# Mutating a minibinder against a Rop-like protein

The target is a Rop-like protein from Pusillimonas.

Target sequence: MDDNKKDHEQPPNDRTAALIDGIEQLSLTVSTLRSWAACPSLFDHIGLDDRQNLLLVALEHAEAAQEKLLQVA

Starting binder sequence: MSRRRRERRRRKLRSARRLLNVAERIIEKEGIEPSEATKSLIRGMRRAAESGDFDRFISYAKALAKEDPSIEVLKPIVDAIRALEAAA

Modelled complex:
Amino acid sequence: MDDNKKDHEQPPNDRTAALIDGIEQLSLTVSTLRSWAACPSLFDHIGLDDRQNLLLVALEHAEAAQEKLLQVA
Amino acid sequence: MSRRRRERRRRKLRSARRLLNVAERIIEKEGIEPSEATKSLIRGMRRAAESGDFDRFISYAKALAKEDPSIEVLKPIVDAIRALEAAA
């Protein structure tokens, strides 16, 4: 059993778990956006404030995914 | 409660309120009378969102998805609400 002591900031197990979490959050973000894109009338049924609220939800999901992935990149 | 966990919970609750507001306006604009079951679930979601009870909010949203919204445009909103549970 060798000691692979490269000067890494994160052990491989923690890196893999964080990568998986980031990918899962990204997948949920993509699924959410795909659901909205697949509904052609969605934005016609809501006003400007509601359109902004939907964008903010998607943005927050995407930023959460980005934050996790950047921690391990 | 850690700072990151408290921030995630606050973000989830904010998104929950935004999505619920959109769902309620869609129901109003479509002029469709929701079933009594759908009305009850939406009222429960509103109370849970206002009290900050995210777990109860998600439980109601899952039940709403199973109740099958009567209009096509509600489905993407309900799916987004359910996605909040998995957001870490």
């Amino acid at each position: 059993m060798d000691d692979n002591k490269k000067d890494h900031e994160q052990p491989p197990n923690d890196r893999t778990a964080a990568l998986i979490d980031g990918i899962e959050q990204l997948s949920l973000t993509v699924s959410t956006l795909r659901s909205w894109a697949a509904c052609p009338s969605l934005f016609d049924h809501i006003g400007l404030d509601d359109r902004q609220n939907l964008l903010l939800v998607a943005l927050e999901h995407a930023e959460a995914a980005q934050e996790k992935l950047l921690q391990v990149a | 409660m850690s700072r990151r966990r408290r921030e995630r919970r606050r973000r989830k609750l904010r998104s929950a309120r935004r999505l619920l507001n959109v769902a309620e306006r869609i129901i109003e604009k479509e002029g469709i009378e929701p079933s009594e079951a759908t009305k009850s679930l939406i009222r429960g979601m509103r109370r849970a969102a206002e009290s900050g009870d995210f777990d109860r909010f998600i439980s109601y949203a899952k039940a709403l998805a199973k109740e099958d919204p009567s209009i096509e445009v509600l489905k993407p909103i309900v799916d987004a609400i359910r996605a909040l549970e998995a957001a870490a």

All structures and binding effects described here were computed, and none was observed in an experiment.

## 1. Leu19Ala + Glu72Tyr

Leu19, in the binder's first helix, rested against target Val57, while Glu72, in its fourth helix, had no lasting contact with the target. Predicted affinity decreased, and the starting design was kept.

The variant could not be placed on the target with confidence. Shortening leucine to alanine may have left a gap in a hydrophobic contact, though the tyrosine could also have contributed.

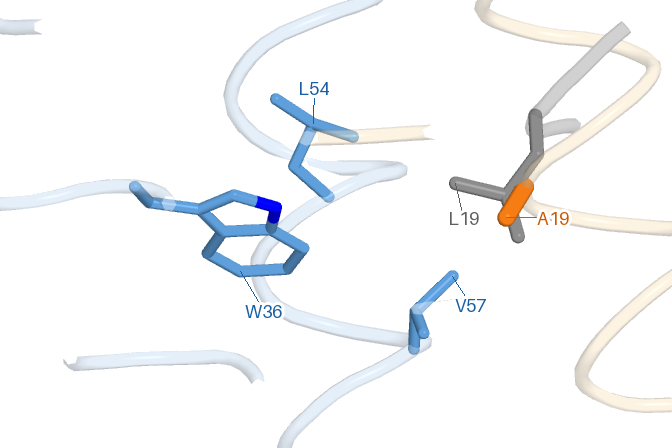
Leu19Ala near target Trp36, Leu54 and Val57, with the old side chain gray, the new one orange and target residues blue. Each close-up shows one of several predicted models, with close polar atoms joined by dashes; the text follows the consensus of the predictions, so the two can differ.

## 2. Ser15Glu + Val22Asp

In binder helix 1, Ser15 touched target Val57 and hydrogen-bonded to Glu60, and Val22 lay against target Asp50 and Leu54. The pair caused a large decrease in predicted affinity and was dropped.

No reliable binding arrangement emerged. Each mutation put a negative charge where an acidic target residue had been close, making repulsion a plausible cause.

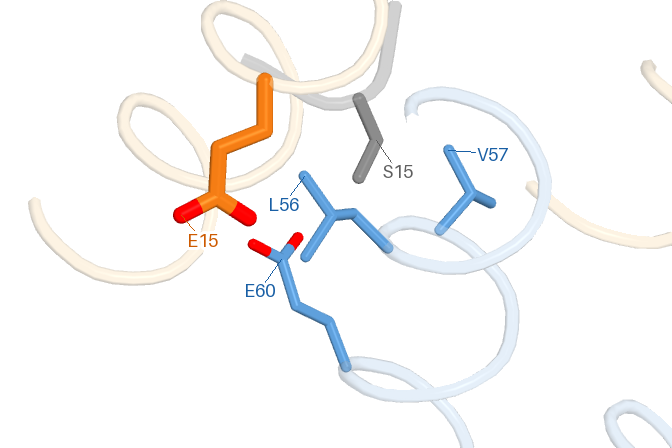
Ser15Glu near target Leu56, Val57 and Glu60, with the variant overlaid on the earlier pose.

## 3. Phe57Leu + Ala83His

The binder's Phe57, in helix 3, made no regular target contact, and Ala83, in helix 4, only grazed target Leu28 and Thr32. Predicted affinity increased, making this variant the best design so far.

His83 reached target Leu28 and Ser31, while binder Leu57 stayed out of the interface. The histidine ring probably covered surface that alanine could not reach, although an effect of Leu57 on the binder's fold cannot be excluded.

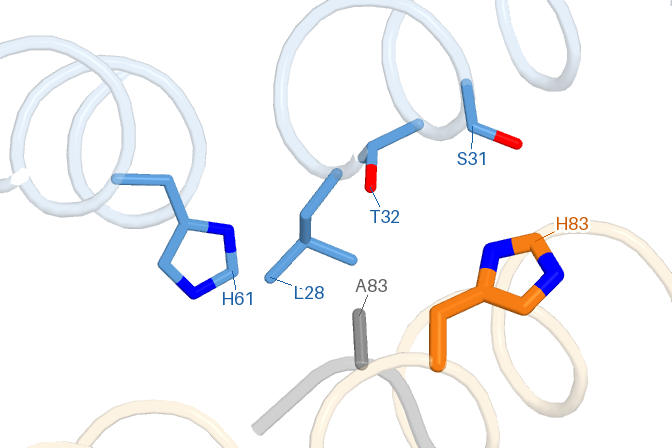
Ala83His near target Leu28, Ser31, Thr32 and His61.

## 4. Arg11Ala + Ala87Met

Binder Arg11, in helix 1, brushed target Glu60, and Ala87, at the end of helix 4, sat against target Leu28. Predicted affinity was essentially unchanged, so neither mutation was adopted.

Ala11 remained at the fringe of target Glu60, and Met87 met target Gln25 and His61 instead of Leu28. Exchanging one contact for others apparently brought no net benefit.

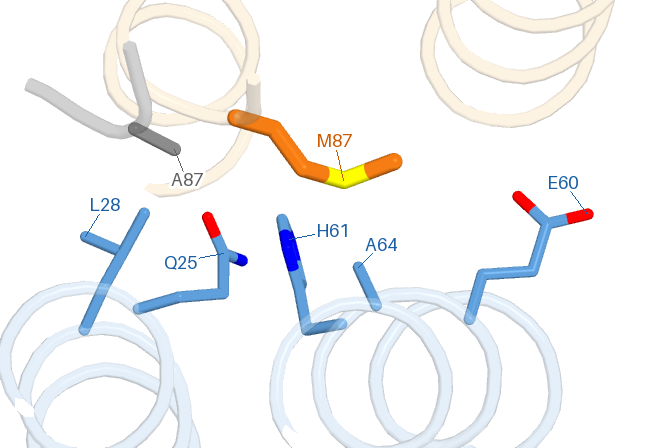
Ala87Met near target Gln25, Leu28 and His61.

## 5. Arg11Met + Ile77Thr

Binder Arg11 had only its glancing contact with target Glu60, whereas Ile77, in helix 4, nestled against target Leu42 and Leu54. With these mutations, predicted affinity decreased, and they were set aside.

Met11 found target His61 and Ala64, but Thr77 scarcely reached Leu42. Nearby, binder Val73 and Ala80 lost contact with target Leu42 and Trp36, respectively. The smaller, more polar threonine probably loosened this hydrophobic patch.

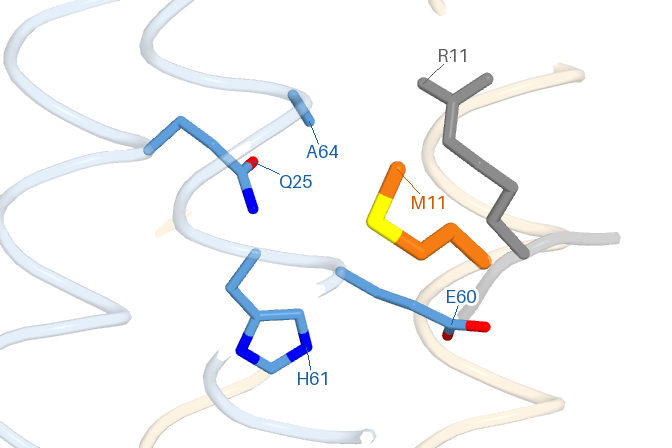
Arg11Met near target Glu60, His61 and Ala64.

## 6. Val73Leu + Pro76Leu

In binder helix 4, Val73 touched target Leu42 and His45, and Pro76 touched target Cys39 and Leu42. Predicted affinity decreased sharply, and both original residues stayed.

The modelled complex was too uncertain to yield contacts. Leucine preserved the nonpolar chemistry but may have been too bulky here, and replacing proline could also have altered the backbone.

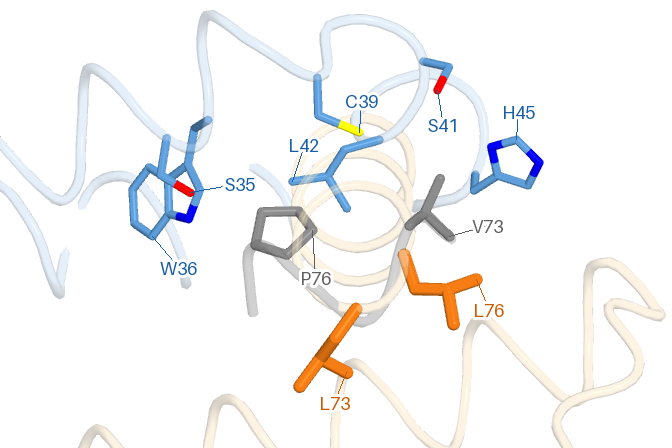
Val73Leu + Pro76Leu near target Cys39, Leu42 and His45, with the variant overlaid on the earlier pose.

## 7. Arg14Glu + Val22Thr

Binder Arg14, in helix 1, formed a salt bridge with target Glu60, and Val22 contacted target Asp50 and Leu54. The result was a decrease in predicted affinity, so the variant was discarded.

Glu14 had no persistent partner. Thr22 hydrogen-bonded to target Asp50 but no longer touched Leu54. That bond apparently did not repay the loss of a charge pair and a hydrophobic contact.

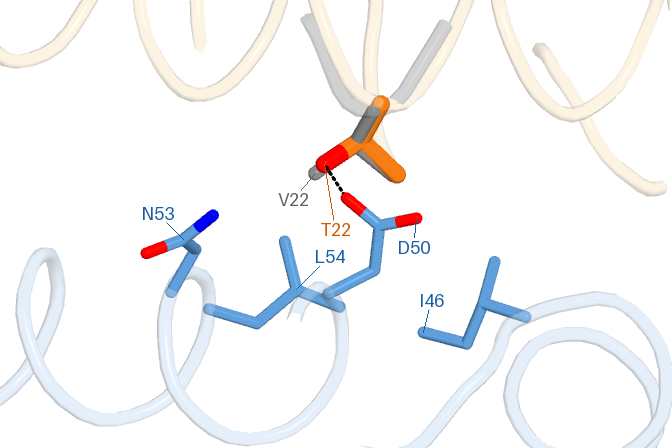
Val22Thr near target Asp50, Asn53 and Leu54.

## 8. Glu30Asp + Ala80Lys

Glu30, at the end of binder helix 1, leaned on target His45 and hydrogen-bonded to it. Ala80, in helix 4, touched target Trp36. Predicted affinity increased substantially, and this variant became the best design so far.

Asp30 kept the hydrogen bond. Lys80 lay along target Thr32 and Trp36 and hydrogen-bonded to Ser31 and Thr32, a good use of a long nonpolar stem with a polar tip. Farther away, binder Glu7 gained a salt bridge to target Lys68, and binder Arg8 moved away from that like charge. The gain may therefore reflect a broader resettling, and neither mutation can be credited alone.

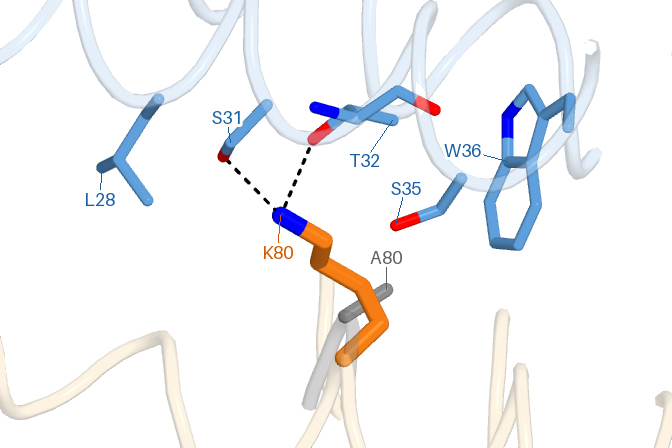
Ala80Lys near target Ser31, Thr32 and Trp36.

## 9. Asn21Arg + Arg25Lys

In binder helix 1, Asn21 had no stable target partner, while Arg25 lay against target Asp50 in a salt bridge. A large decrease in predicted affinity followed, and the pair was rejected.

Arg21 only skimmed target Asp50 and Asn53, and Lys25 touched Asp50 without the bridge. Several distant polar contacts also vanished, including binder Asp30's bond to target His45. Keeping a positive charge was apparently insufficient to preserve the geometry.

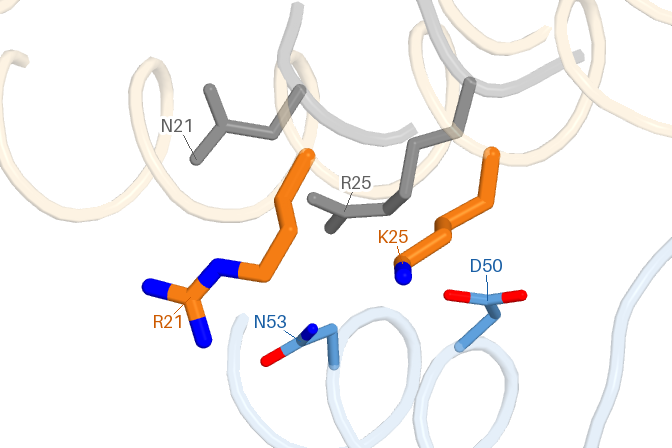
Asn21Arg + Arg25Lys near target Asp50 and Asn53.

## 10. Arg25Lys + Ile58Lys

Binder Arg25 was paired with target Asp50, and Ile58, in helix 3, lay outside the interface. Predicted affinity decreased, leaving the best design so far in place.

Lys25 again touched the aspartate without a salt bridge, and Lys58 made no target contact. The repetition suggests that arginine's longer reach and broad guanidinium group suit this site, although Lys58 might also have disturbed the fold.

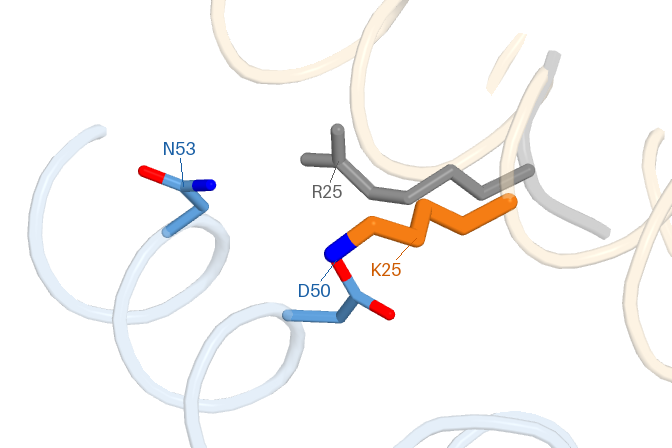
Arg25Lys near target Asp50 and Asn53.

## 11. Arg8Ile + Leu19Ala

In binder helix 1, Arg8 rested on target Asp21, and Leu19 now touched both Trp36 and Val57 of the target. Predicted affinity decreased steeply, and neither change was retained.

As with the earlier Ala19 variant, no dependable complex was modelled. That points toward a need for leucine's hydrophobic bulk, though removing a positive charge beside target Asp21 may have added to the loss.

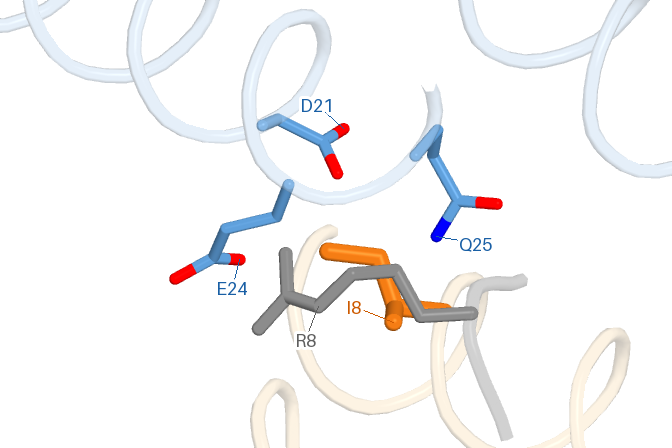
Arg8Ile near target Asp21, Glu24 and Gln25.

## 12. Arg4Tyr + Arg18Tyr

Arg4, early in binder helix 1, touched target Ala17 and sat near the like-charged Lys68. Binder Arg18 lay across target Asn53, Leu56 and Val57, with a hydrogen bond to Asn53 and a salt bridge to Glu60. The mutations brought a large decrease in predicted affinity and were abandoned.

Tyr4 settled against target Lys68, which lost its bridge to binder Glu7. Tyr18 covered the same residues as arginine but made neither polar link. Covering this surface was probably only part of arginine's role.

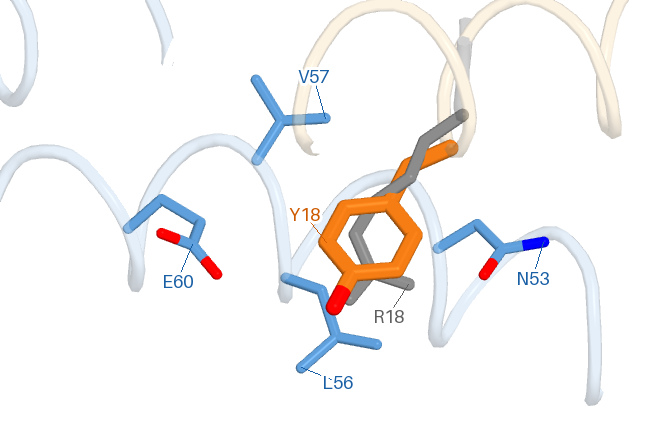
Arg18Tyr near target Asn53, Leu56, Val57 and Glu60.

## 13. Arg4Glu + Arg25Tyr

Binder Arg4 lay on target Ala17, close to positive Lys68, and Arg25 bridged to target Asp50. Predicted affinity decreased greatly, so both arginines remained.

Glu4 formed a salt bridge with target Lys68, but binder Glu7 lost its own. Tyr25 touched target Ile46 and Asp50 with no charge to offer. The variant seems to have merely swapped partners at one end of the helix while giving up a useful charge pair at the other.

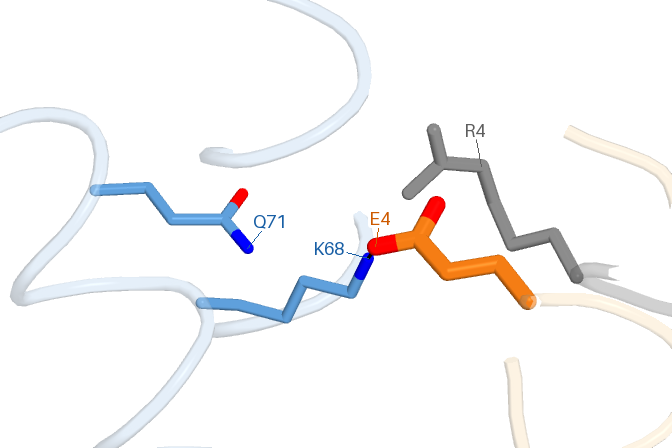
Arg4Glu near target Lys68 and Gln71, with the old binder overlaid on the new pose.

## 14. Arg18Ile + Val22Ser

Binder Arg18 spanned target Asn53, Leu56, Val57 and Glu60, and Val22, one turn along, touched target Asp50. This combination was also dropped, after a large decrease in predicted affinity.

Its position on the target was unresolved. Isoleucine could not supply arginine's polar bonds, and serine offered less nonpolar surface than valine, so the middle of helix 1 may have lost its hold.

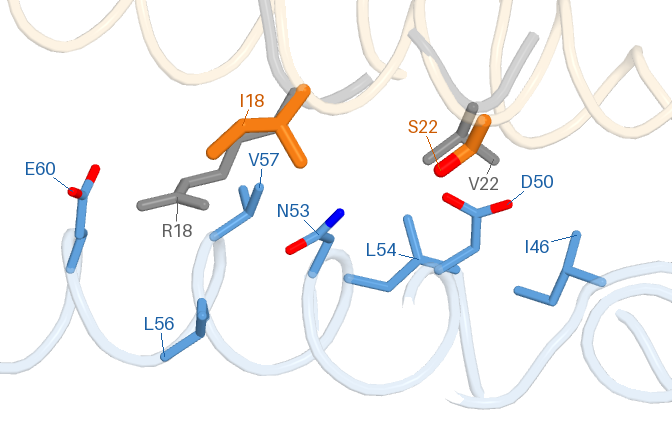
Arg18Ile + Val22Ser near target Asp50, Asn53, Val57 and Glu60.

## 15. Lys80Ala + Leu84Met

In binder helix 4, Lys80 hydrogen-bonded to target Ser31 and Thr32 and lay against Trp36, while Leu84 only just reached target Leu28 and His61. Predicted affinity held about level, and the variant was not carried forward.

Ala80 kept only the Trp36 contact, while Met84 made fuller contact with target Leu28 and His61. Methionine may have compensated for the missing lysine, or lysine may have mattered less than its bonds suggested.

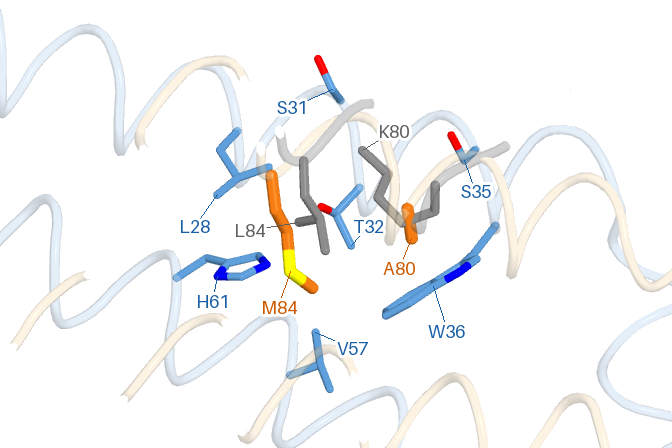
Lys80Ala + Leu84Met near target Leu28, Thr32, Trp36 and His61.

## 16. Arg11Gln + Val22Leu

By now, binder Arg11 formed a salt bridge with target Asp21 and touched Ala64, while Val22 met target Asp50. Predicted affinity decreased markedly, and both mutations were left behind.

Gln11 turned to target His61 and the backbone of Glu60. Leu22 added contact with target Leu54, but binder Ser15, Arg18 and Arg25 each lost some packing. The larger leucine may have propped the helix away just as glutamine gave up the charge pair.

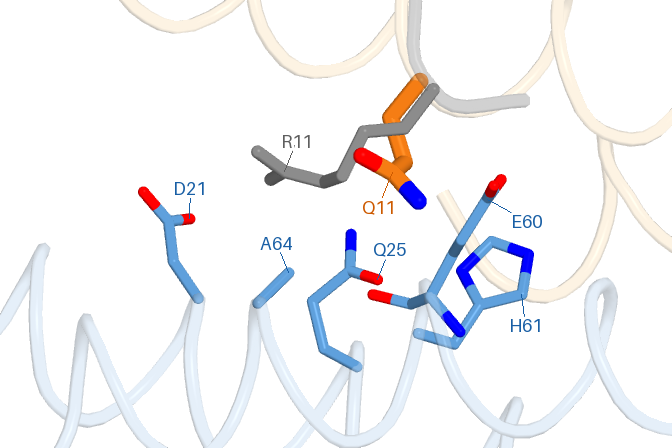
Arg11Gln near target Asp21, Glu60, His61 and Ala64.

## 17. Arg11Asn + Arg14Tyr

Binder Arg11 and Arg14 held salt bridges to target Asp21 and Glu60, respectively. Replacing them gave a large decrease in predicted affinity, so they were kept.

No convincing bound arrangement was found. Both replacements were neutral, which probably weakened the helix's attraction to this acidic surface.

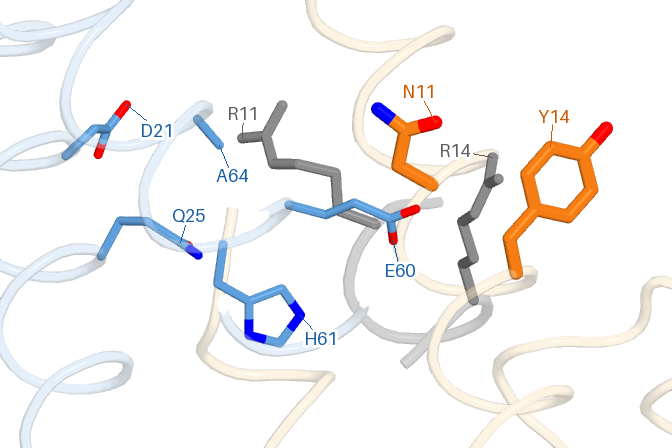
Arg11Asn + Arg14Tyr near target Asp21, Glu60 and Ala64.

## 18. Leu19Ile + Lys80Gln

Binder Leu19 sat against target Trp36 and Val57, and Lys80 engaged target Ser31, Thr32 and Trp36. Predicted affinity decreased by a wide margin, and the best design so far stood.

Both replacements preserved these contacts, and Gln80 added a hydrogen bond to target Ser35, so the contacts do not explain the loss. Isoleucine's branching close to the backbone may have fitted poorly, but its effect was not isolated.

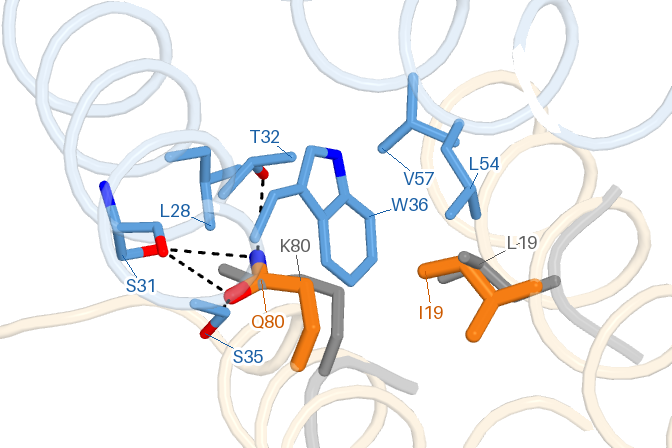
Leu19Ile + Lys80Gln near target Thr32, Ser35, Trp36 and Val57.

## 19. Arg8Asn + Ser15Trp

Binder Arg8 lay on target Asp21, while Ser15 touched target Val57 and now hydrogen-bonded to His61. Predicted affinity decreased strongly, and the variant was discarded.

Asn8 hardly reached target Asp21. Trp15 spread over target Val57, Glu60 and His61 and hydrogen-bonded to Glu60, but binder Glu7, Arg11 and Arg18 each lost a contact. The large ring may have displaced the helix.

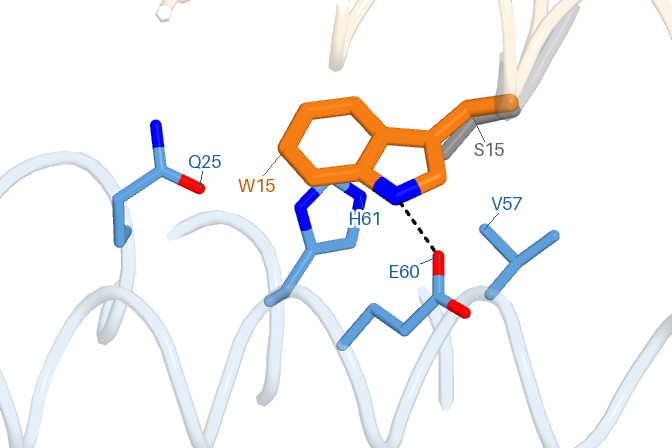
Ser15Trp near target Val57, Glu60 and His61.

## The best design

The best design overall was variant 8, carrying Glu30Asp + Phe57Leu + Ala80Lys + Ala83His. Its predicted affinity was far above the starting design's, and its interface was modelled with confidence.

Final sequence: MSRRRRERRRRKLRSARRLLNVAERIIEKDGIEPSEATKSLIRGMRRAAESGDFDRLISYAKALAKEDPSIEVLKPIVDKIRHLEAAA

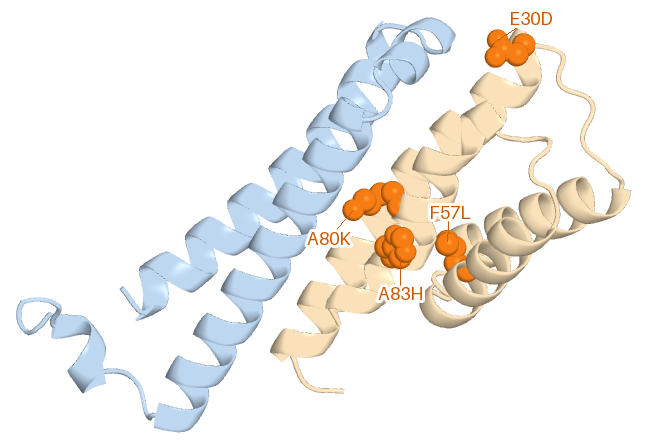
The whole final complex, with the target pale blue, the binder pale orange and the side chains that differ from the start as orange spheres.

## What this target wants from a binder

Because mutations came in pairs, preferences at single positions remain inferences. The predictions favor a first helix that meets the target's acidic residues with arginines: binder Arg11 for target Asp21, Arg14 and Arg18 for Glu60, and Arg25 for Asp50. Even lysine missed the bridge at position 25. Position 11 seemed dispensable only before it had engaged Asp21. At the ends of this helix, binder Glu7 and Asp30 complemented target Lys68 and His45.

Between the arginines, the predictions favor a close fit: small, polar Ser15 by target Val57 and His61, Leu19 against Trp36 and Val57, and compact Val22 by Asp50. On binder helix 4, they favor nonpolar Val73, Pro76 and Ile77 around target Cys39, Leu42 and His45. Binder Lys80 and His83 arrived with increases in predicted affinity, near target Leu28, Ser31, Thr32 and Trp36, although Ala80 did about as well when paired with Met84.

The predictions argue against acidic side chains facing target Asp50 or Glu60, against shrinking binder Leu19 or Ile77, and against extra bulk at binder positions 15, 22, 73 and 76. They also discourage trading an established salt bridge for a new contact nearby.